# Shaping a minibinder for a bacterial G domain

The target is a bacterial G domain-containing protein, and the sequence used here may represent a single domain of it.

Target sequence: MNKTIIGLKGTANVGKSMTLSRLGRQLRNAGGVTQDDIDRNEYWAVFDYQGIKVGIQTYGDHVNDVSAGIAGFLDRQCEIIVTASKTTGDTVDHLNQVAQTNEYRMIWARPYEVRDNSIPLETIKDYGASHLLLMINDIISGTL

The site centres on a target helix whose small and hydrophobic side chains lie between polar, acidic ends. A tryptophan on a nearby strand flanks it. The binder is a helical miniprotein of 63 residues.

Starting binder: MSDERKQKAAALMKALIRKLGEQAKKTGSTEELKRMARIVRNSPFSAEFQKFILKFIEEQLNQ

A model of the two together, with the target as the first chain:
């Protein structure tokens, strides 16, 4: 498999944290094991999943937080890192630079959005989380 | 041989903490260094790495 950083980019309050929080729960339900507390609204966590380490970080609005999280995922030997980020600016620049420097492939994604009040927000964020989990599985298998 | 990713993690955090220390001298405020210490205590770092980084943050706070 190729080491990969997946950046979930968006503005504050767009649901990046909800998407990634739901990804953590889906990963646990799919057999990912973590000693980190993922039952919080905001977290950093490392999962053992299918013999590799996957890092998930919901913090993405401050480059210093993003940088500290990446350092933690490097320390914990993560081969797949999923992190929130701003749409443009210093967090994007930092993630691209760290990916290049540490030989990670960089994939950029965006949260799914809905403007129809009849559709539960959680349902849409679960679709986003499920798509990210599919990407993680395909990265591990070598399909992606 | 030593783990290259752990060495890169340490280099990344040292650079970040030095930057925050320089900003603290320039602005007269250590609030970002203190905030970073709280982040490190509550983060998924290994215990050994966490101890190392917190010691470095304390050195920056005490200069």
């Amino acid at each position: 498999m190729n080491k990969t950083i997946i950046g979930l980019k968006g503005t504050a309050n767009v649901g990046k944290s909800m998407t990634l929080s739901r990804l953590g729960r889906q990963l646990r339900n799919a057999g990912g094991v973590t000693q980190d507390d993922i039952d919080r609204n905001e977290y950093w966590a490392v999962f053992d999943y299918q013999g590799i380490k996957v890092g998930i970080q919901t913090y993405g609005d401050h480059v210093n937080d993003v940088s500290a999280g990446i350092a933690g995922f490097l320390d914990r030997q993560c081969e797949i890192i999923v992190t929130a980020s701003k749409t443009t600016g210093d967090t994007v620049d930092h993630l691209n630079q760290v990916a290049q420097t540490n030989e990670y492939r960089m994939i950029w994604a965006r949260p799914y959005e809905v403007r129809d009040n009849s559709i539960p927000l959680e349902t849409i964020k679960d679709y986003g989380a499920s798509h990210l989990l599919l990407m993680i599985n395909d990265i591990i298998s070598g399909t992606l | 041989m030593s783990d290259e990713r752990k060495q890169k993690a340490a280099a990344l955090m040292k650079a970040l903490i030095r930057k925050l220390g320089e900003q603290a001298k320039k602005t007269g405020s250590t609030e970002e260094l203190k905030r970073m210490a709280r982040i490190v205590r509550n983060s998924p770092f290994s215990a050994e790495f966490q101890k190392f980084i917190l010691k470095f943050i304390e050195e920056q706070l005490n200069q």

The binder's first helix runs along the target from Asn64 to Gln77, its second meets target Asn64, Asp65 and Ala68, and the following loop and third helix reach target Trp44 and Asp75. All structures, and all judgments of whether binding rises, falls or holds, are computed rather than measured. Each variant makes one swap in the binder and is compared with the template, the best design up to that point.

## The first helix and the loop

With leucine 16 to valine on the binder, predicted binding goes down relative to the template. Leu16, in the first helix, rests against target Asn64 and Ala68, and the valine variant cannot be placed reliably on the target. Valine is shorter and branches close to the backbone, so it may fit this spot less well.

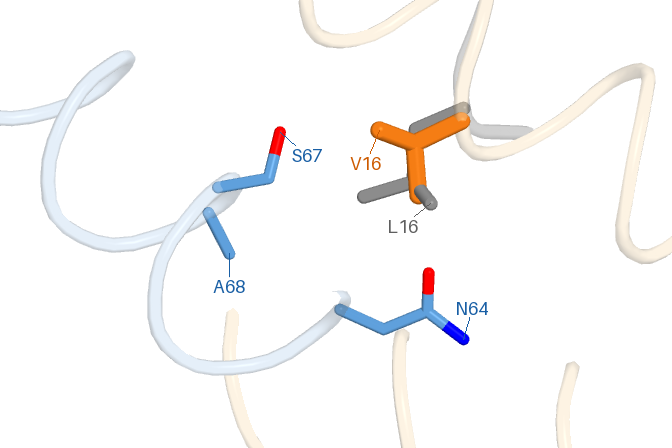
Leucine 16 to valine near target Asn64, Ser67 and Ala68, with the old side chain gray, the new one orange and target residues blue. Only one of the repeated predictions is pictured each time, with dashes for its possible hydrogen bonds; the text follows the consensus of the predictions, so the two can differ.

For lysine 8 to glutamate, the model gives essentially unaltered binding, and the template keeps lysine. In the first helix, Lys8 hydrogen-bonds to the backbone of target Thr101, whereas glutamate leans on target Asn102. Tolerance of a charge reversal suggests that neither contact is decisive.

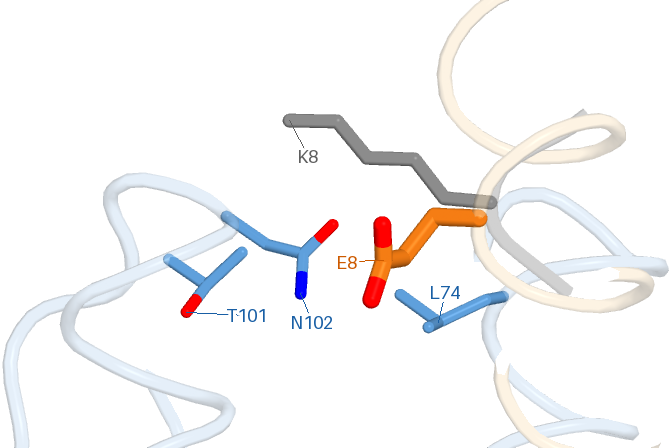
Lysine 8 to glutamate, with target Leu74, Thr101 and Asn102.

Predicted affinity after proline 44 to alanine stands below the template's. This loop proline sits against target Trp44 and makes a backbone hydrogen bond to target Arg76. Alanine keeps both and adds contact with target Asp36, so the contacts do not explain the loss.

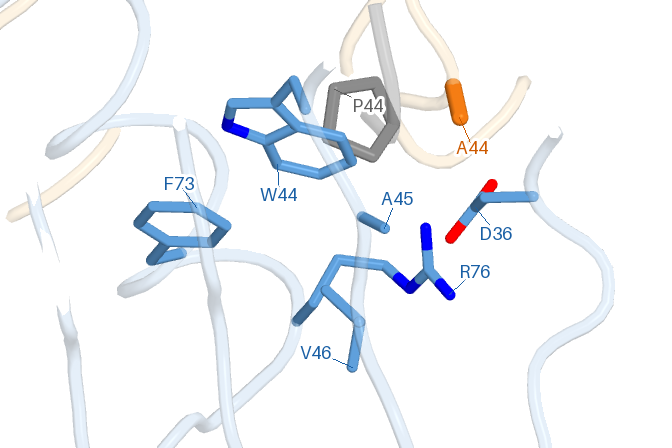
Proline 44 to alanine, with target Asp36, Trp44 and Arg76.

Leucine 12 to tyrosine is modelled as a probable impairment. From the first helix, Leu12 meets the hydrophobic target residues Ile70 and Ala71. With tyrosine, no dependable bound arrangement emerges, perhaps because a rigid ring with a polar tip is too much for this nonpolar patch.

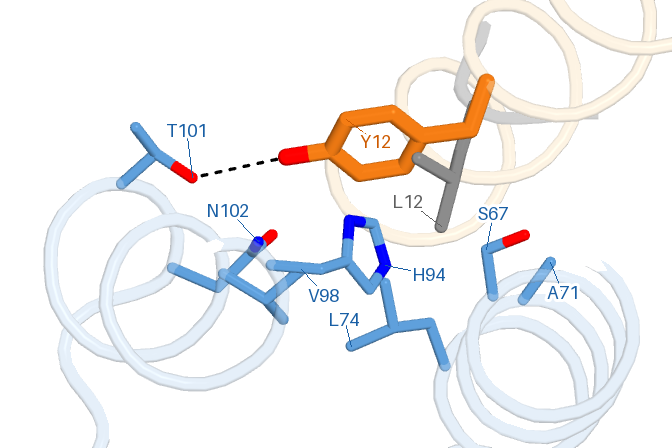
Leucine 12 to tyrosine, with target Ala71, Leu74, His94 and Val98.

## The second helix and the loop beyond it

The computed call on glutamate 32 to leucine is weakened binding. Glu32, in the second helix, only grazes target Asn64. Leucine finds no lasting partner on the target, and farther away binder Phe45 loses its contact with target Trp44. A residue at the margin may therefore influence how the rest of the binder sits.

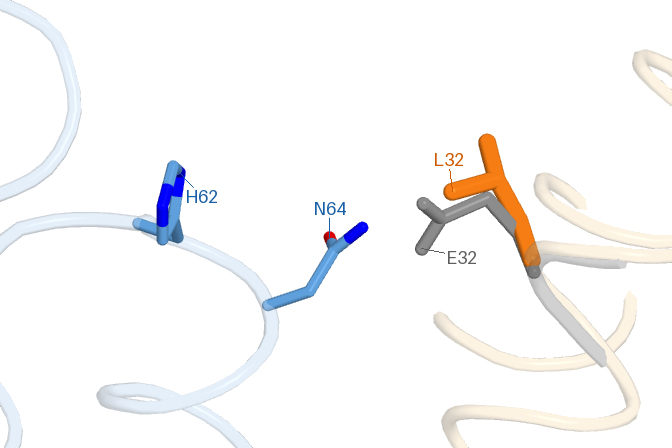
Glutamate 32 to leucine, with target His62 and Asn64.

When glutamate 32 to histidine is evaluated, it hurts predicted binding. Glutamate's brush with target Asn64 is little to lose, yet the histidine variant has no trustworthy placement. Histidine and leucine both remove a negative charge, which hints that the charge matters.

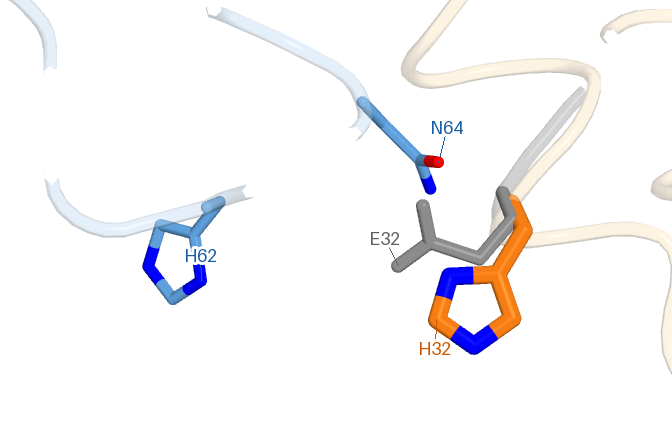
Glutamate 32 to histidine, with target His62 and Asn64.

With serine 43 to methionine, predicted binding goes up, and this variant becomes the template. Both side chains touch target Trp44 from the binder's loop, so the partner is unchanged. Methionine is longer and more hydrophobic, and its sulfur interacts well with aromatic rings, so it probably covers the tryptophan better than serine can.

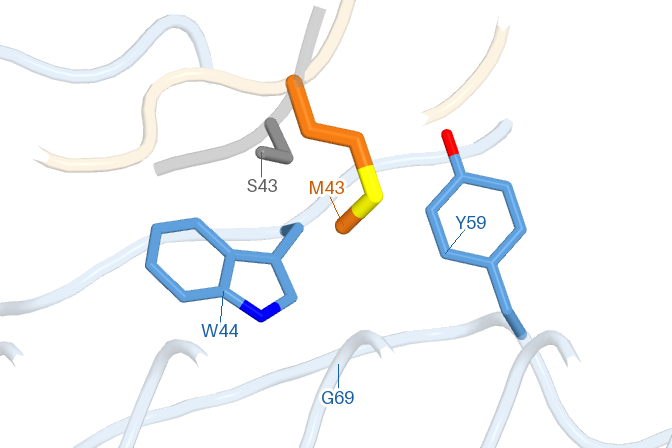
Serine 43 to methionine, with target Trp44, Tyr59 and Gly69.

## Along the target's central helix

For leucine 16 to valine, now alongside binder Met43, the model gives impaired binding. This time the complex can be inspected: leucine touches target Asn64 and Ala68, while valine reaches only Asn64. That supports the idea that the position needs leucine's length.

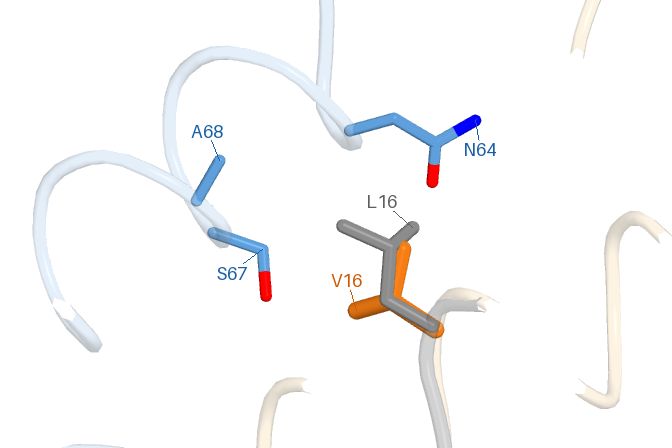
Leucine 16 to valine, with target Asn64, Ser67 and Ala68.

Expected affinity after leucine 16 to tyrosine stands far below the template's. Leucine's fit against target Asn64 and Ala68 gives way to a complex too uncertain to interpret. With both a smaller and a larger residue faring worse, the likely requirement is a particular size and shape.

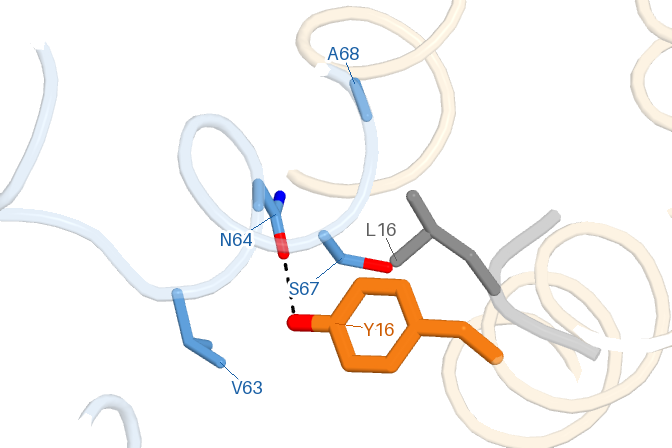
Leucine 16 to tyrosine, with target Val63, Asn64, Ser67 and Ala68.

Glutamate 32 to lysine is a probable impairment in the model. Lysine holds no consistent target contact where glutamate skimmed Asn64, and binder Lys19 loses its hydrogen bond to that same target residue. All three replacements remove the acid. One inference is that Glu32 helps position positive binder side chains such as Lys19 or Arg35.

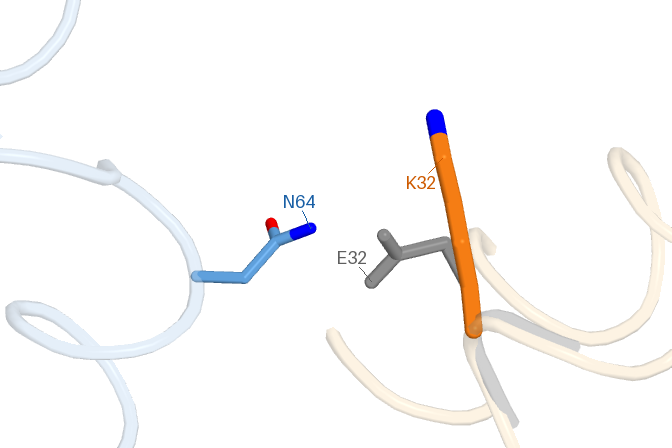
Glutamate 32 to lysine, with target Asn64.

The computed call on alanine 9 to valine is greatly weakened binding. Ala9, in the first helix, lies against target Leu74 and Asp75. Valine keeps these and adds target Ala71, while the binder's loop gains contacts through Met43 with target Gly69 and through Phe45 with target Ala71 and Asp75.

The first helix, however, loses Arg5's hydrogen bond to the target Gln77 backbone, Lys6's salt bridge to target Asp75, and Leu12's contact with target Ile70. The extra bulk probably wedges the helix away, so new contacts need not mean a better fit.

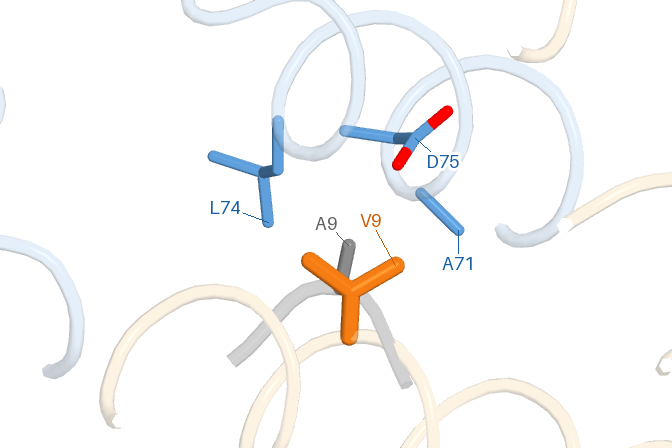
Alanine 9 to valine, with target Ala71, Leu74 and Asp75.

On evaluation, lysine 6 to isoleucine hurts predicted binding badly. Lys6, in the first helix, forms a salt bridge with target Asp75 and a hydrogen bond to its backbone. Isoleucine's side chain can make neither and stays largely clear of the target. Binder Arg5 also loses its bond to target Gln77, and binder Phe45 leaves target Trp44, suggesting that the charge pair steadies a wider region.

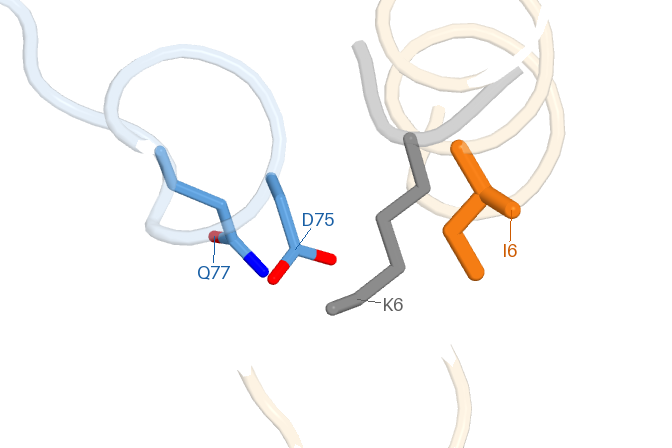
Lysine 6 to isoleucine, with target Asp75 and Gln77.

With leucine 20 to tyrosine, predicted binding goes sharply down. Leu20, late in the first helix, makes only glancing contact with target Asn64, and the variant settles into no convincing position. So faint a contact cannot explain the loss, though the ring might crowd the target or the binder's own helices.

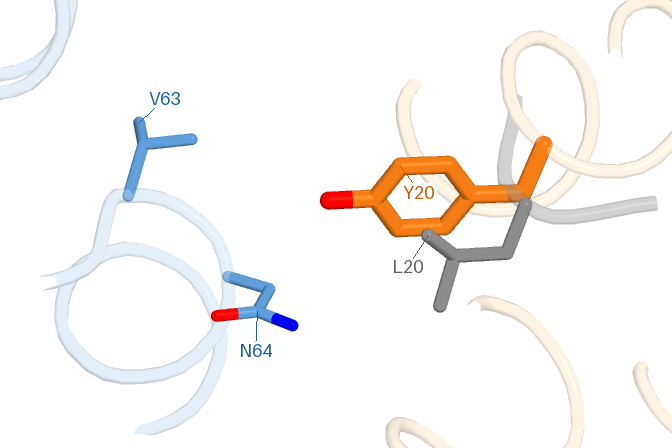
Leucine 20 to tyrosine, with target Val63 and Asn64.

For arginine 5 to phenylalanine, the model gives improved binding, and the swap joins Met43 in the template. Early in the first helix, Arg5 lies against target Leu74 and Gln77 and hydrogen-bonds to the Gln77 backbone, but it also brings positive charge close to target Lys3. Phenylalanine keeps the packing and sheds both the bond and the charge.

Relief of repulsion and a better hydrophobic match to Leu74 plausibly outweigh the lost bond. Elsewhere, binder Leu16 gains contact with target Ser67, although binder Lys8 now approaches the like charge of target Lys3.

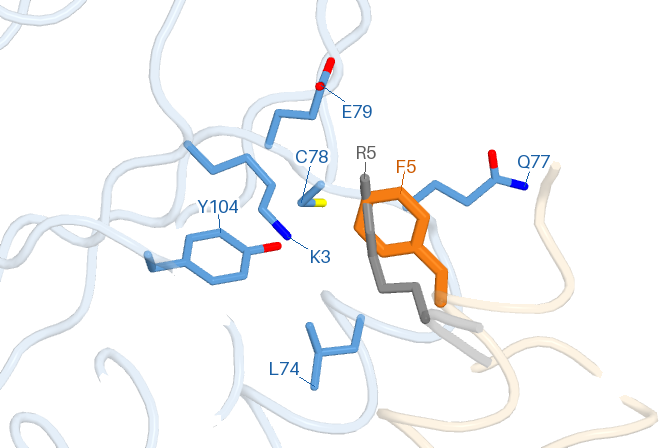
Arginine 5 to phenylalanine, with target Lys3, Leu74 and Gln77.

Predicted affinity after alanine 9 to lysine stands far below the template's. Alanine nestles against target Leu74 and Asp75, and although lysine could in principle pair with that aspartate, the model finds no reliable way to seat the variant. As with valine, there seems to be room for little more than a methyl group.

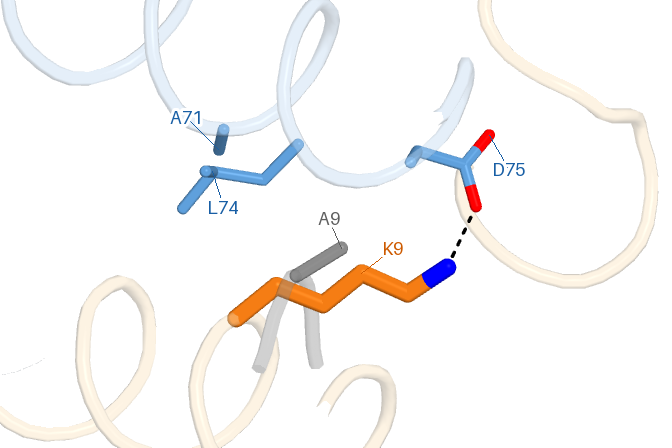
Alanine 9 to lysine, with target Ala71, Leu74 and Asp75.

## The loop and its flanking helices

Proline 44 to glycine is modelled as a probable wash, so proline stays. Glycine gives up proline's contacts with target Asp36 and Trp44 but retains the backbone hydrogen bond to target Arg76. The ring thus seems dispensable here. Alanine did worse in an earlier template, a difference the contacts leave unexplained.

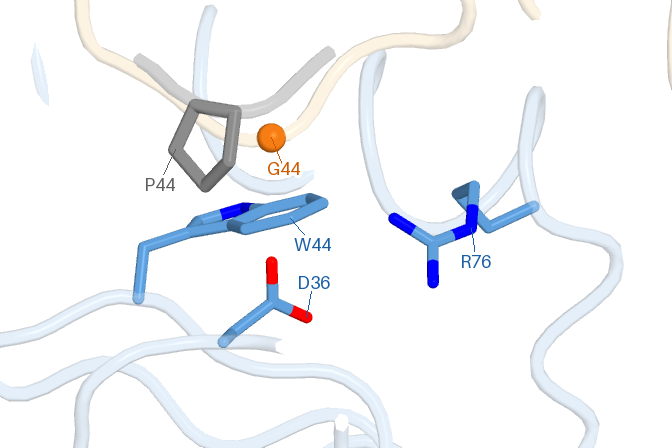
Proline 44 to glycine, with target Asp36, Trp44 and Arg76.

The computed call on phenylalanine 45 to glycine is roughly unchanged binding, and the template keeps phenylalanine. From the loop, Phe45 presses against target Trp44 and Gly72. Glycine merely skims these and target Asp75 and Arg76, and binder Pro44 loses its backbone bond to Arg76. Why this costs so little is unclear, but it cautions against assuming that a large interface residue is essential.

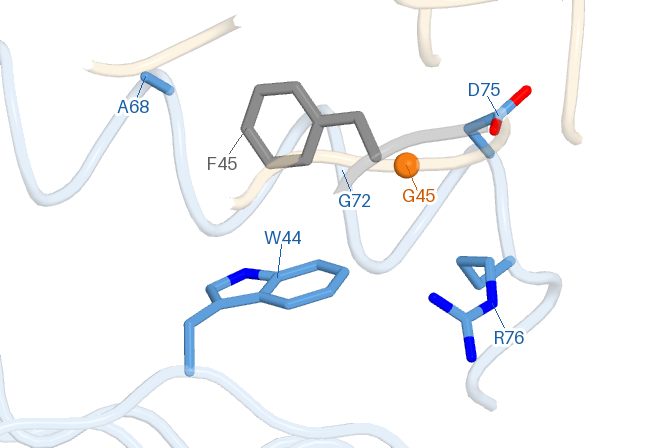
Phenylalanine 45 to glycine, with target Trp44, Gly72, Asp75 and Arg76.

When phenylalanine 52 to aspartate is evaluated, it helps predicted binding and enters the template. Neither residue makes sustained contact with the target from this third-helix position, so the interface offers no direct explanation. An effect on the binder's own shape or charge balance is possible.

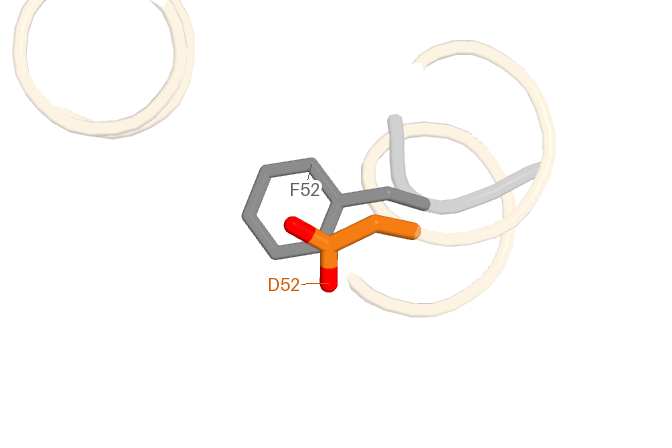
Phenylalanine 52 to aspartate, with no target residue close enough to be drawn.

With arginine 35 to histidine, predicted binding goes steeply down, and arginine stays. Arg35, in the second helix, forms a salt bridge with target Asp65, which the shorter, mostly neutral histidine scarcely reaches. Binder Glu32 gains a hydrogen bond to target Asn64, but binder Lys19 loses its own, and binder Leu16 parts from target Asn64 and Ala68. The salt bridge appears to fasten this end of the interface.

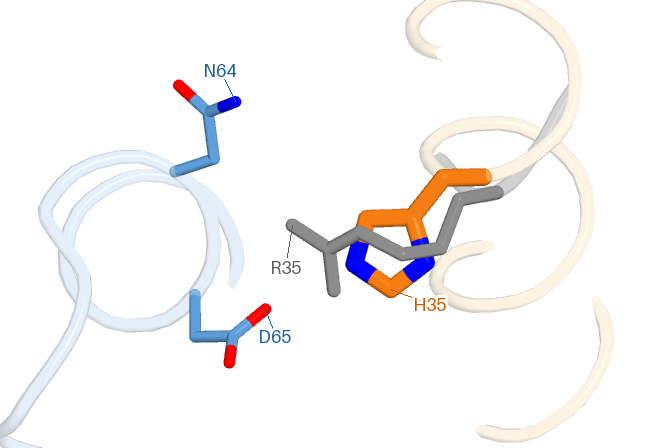
Arginine 35 to histidine, with target Asn64 and Asp65.

## The interface as a whole

The best design overall combines serine 43 to methionine, arginine 5 to phenylalanine and phenylalanine 52 to aspartate. It is predicted to bind far better than the starting design, and its interface is modelled with confidence.

Final binder: MSDEFKQKAAALMKALIRKLGEQAKKTGSTEELKRMARIVRNMPFSAEFQKDILKFIEEQLNQ

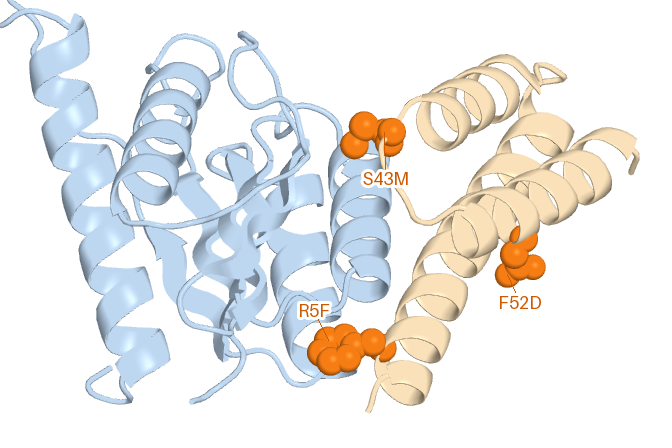
The final complex, with the target pale blue, the binder pale orange and the side chains that differ from the start as orange spheres.

The predictions favor a binder that lays a closely fitted hydrophobic strip along the target helix and secures each end with a salt bridge: binder Lys6 to target Asp75, and binder Arg35 to target Asp65. Between these, they favor a tiny side chain at binder position 9 and leucines at 12 and 16. At the edges, they prefer hydrophobic residues, with phenylalanine at 5 against target Leu74 and Gln77 and methionine at 43 against target Trp44.

They also favor acids at binder positions 32 and 52, apparently for indirect reasons. There is some latitude for glutamate at 8 and glycine at 44 or 45, though not for alanine at 44. The changes they disfavor are added bulk at 9, tyrosine at 12, 16 or 20, a shorter side chain at 16, positive charge at 5 beside target Lys3, and the loss of either salt bridge.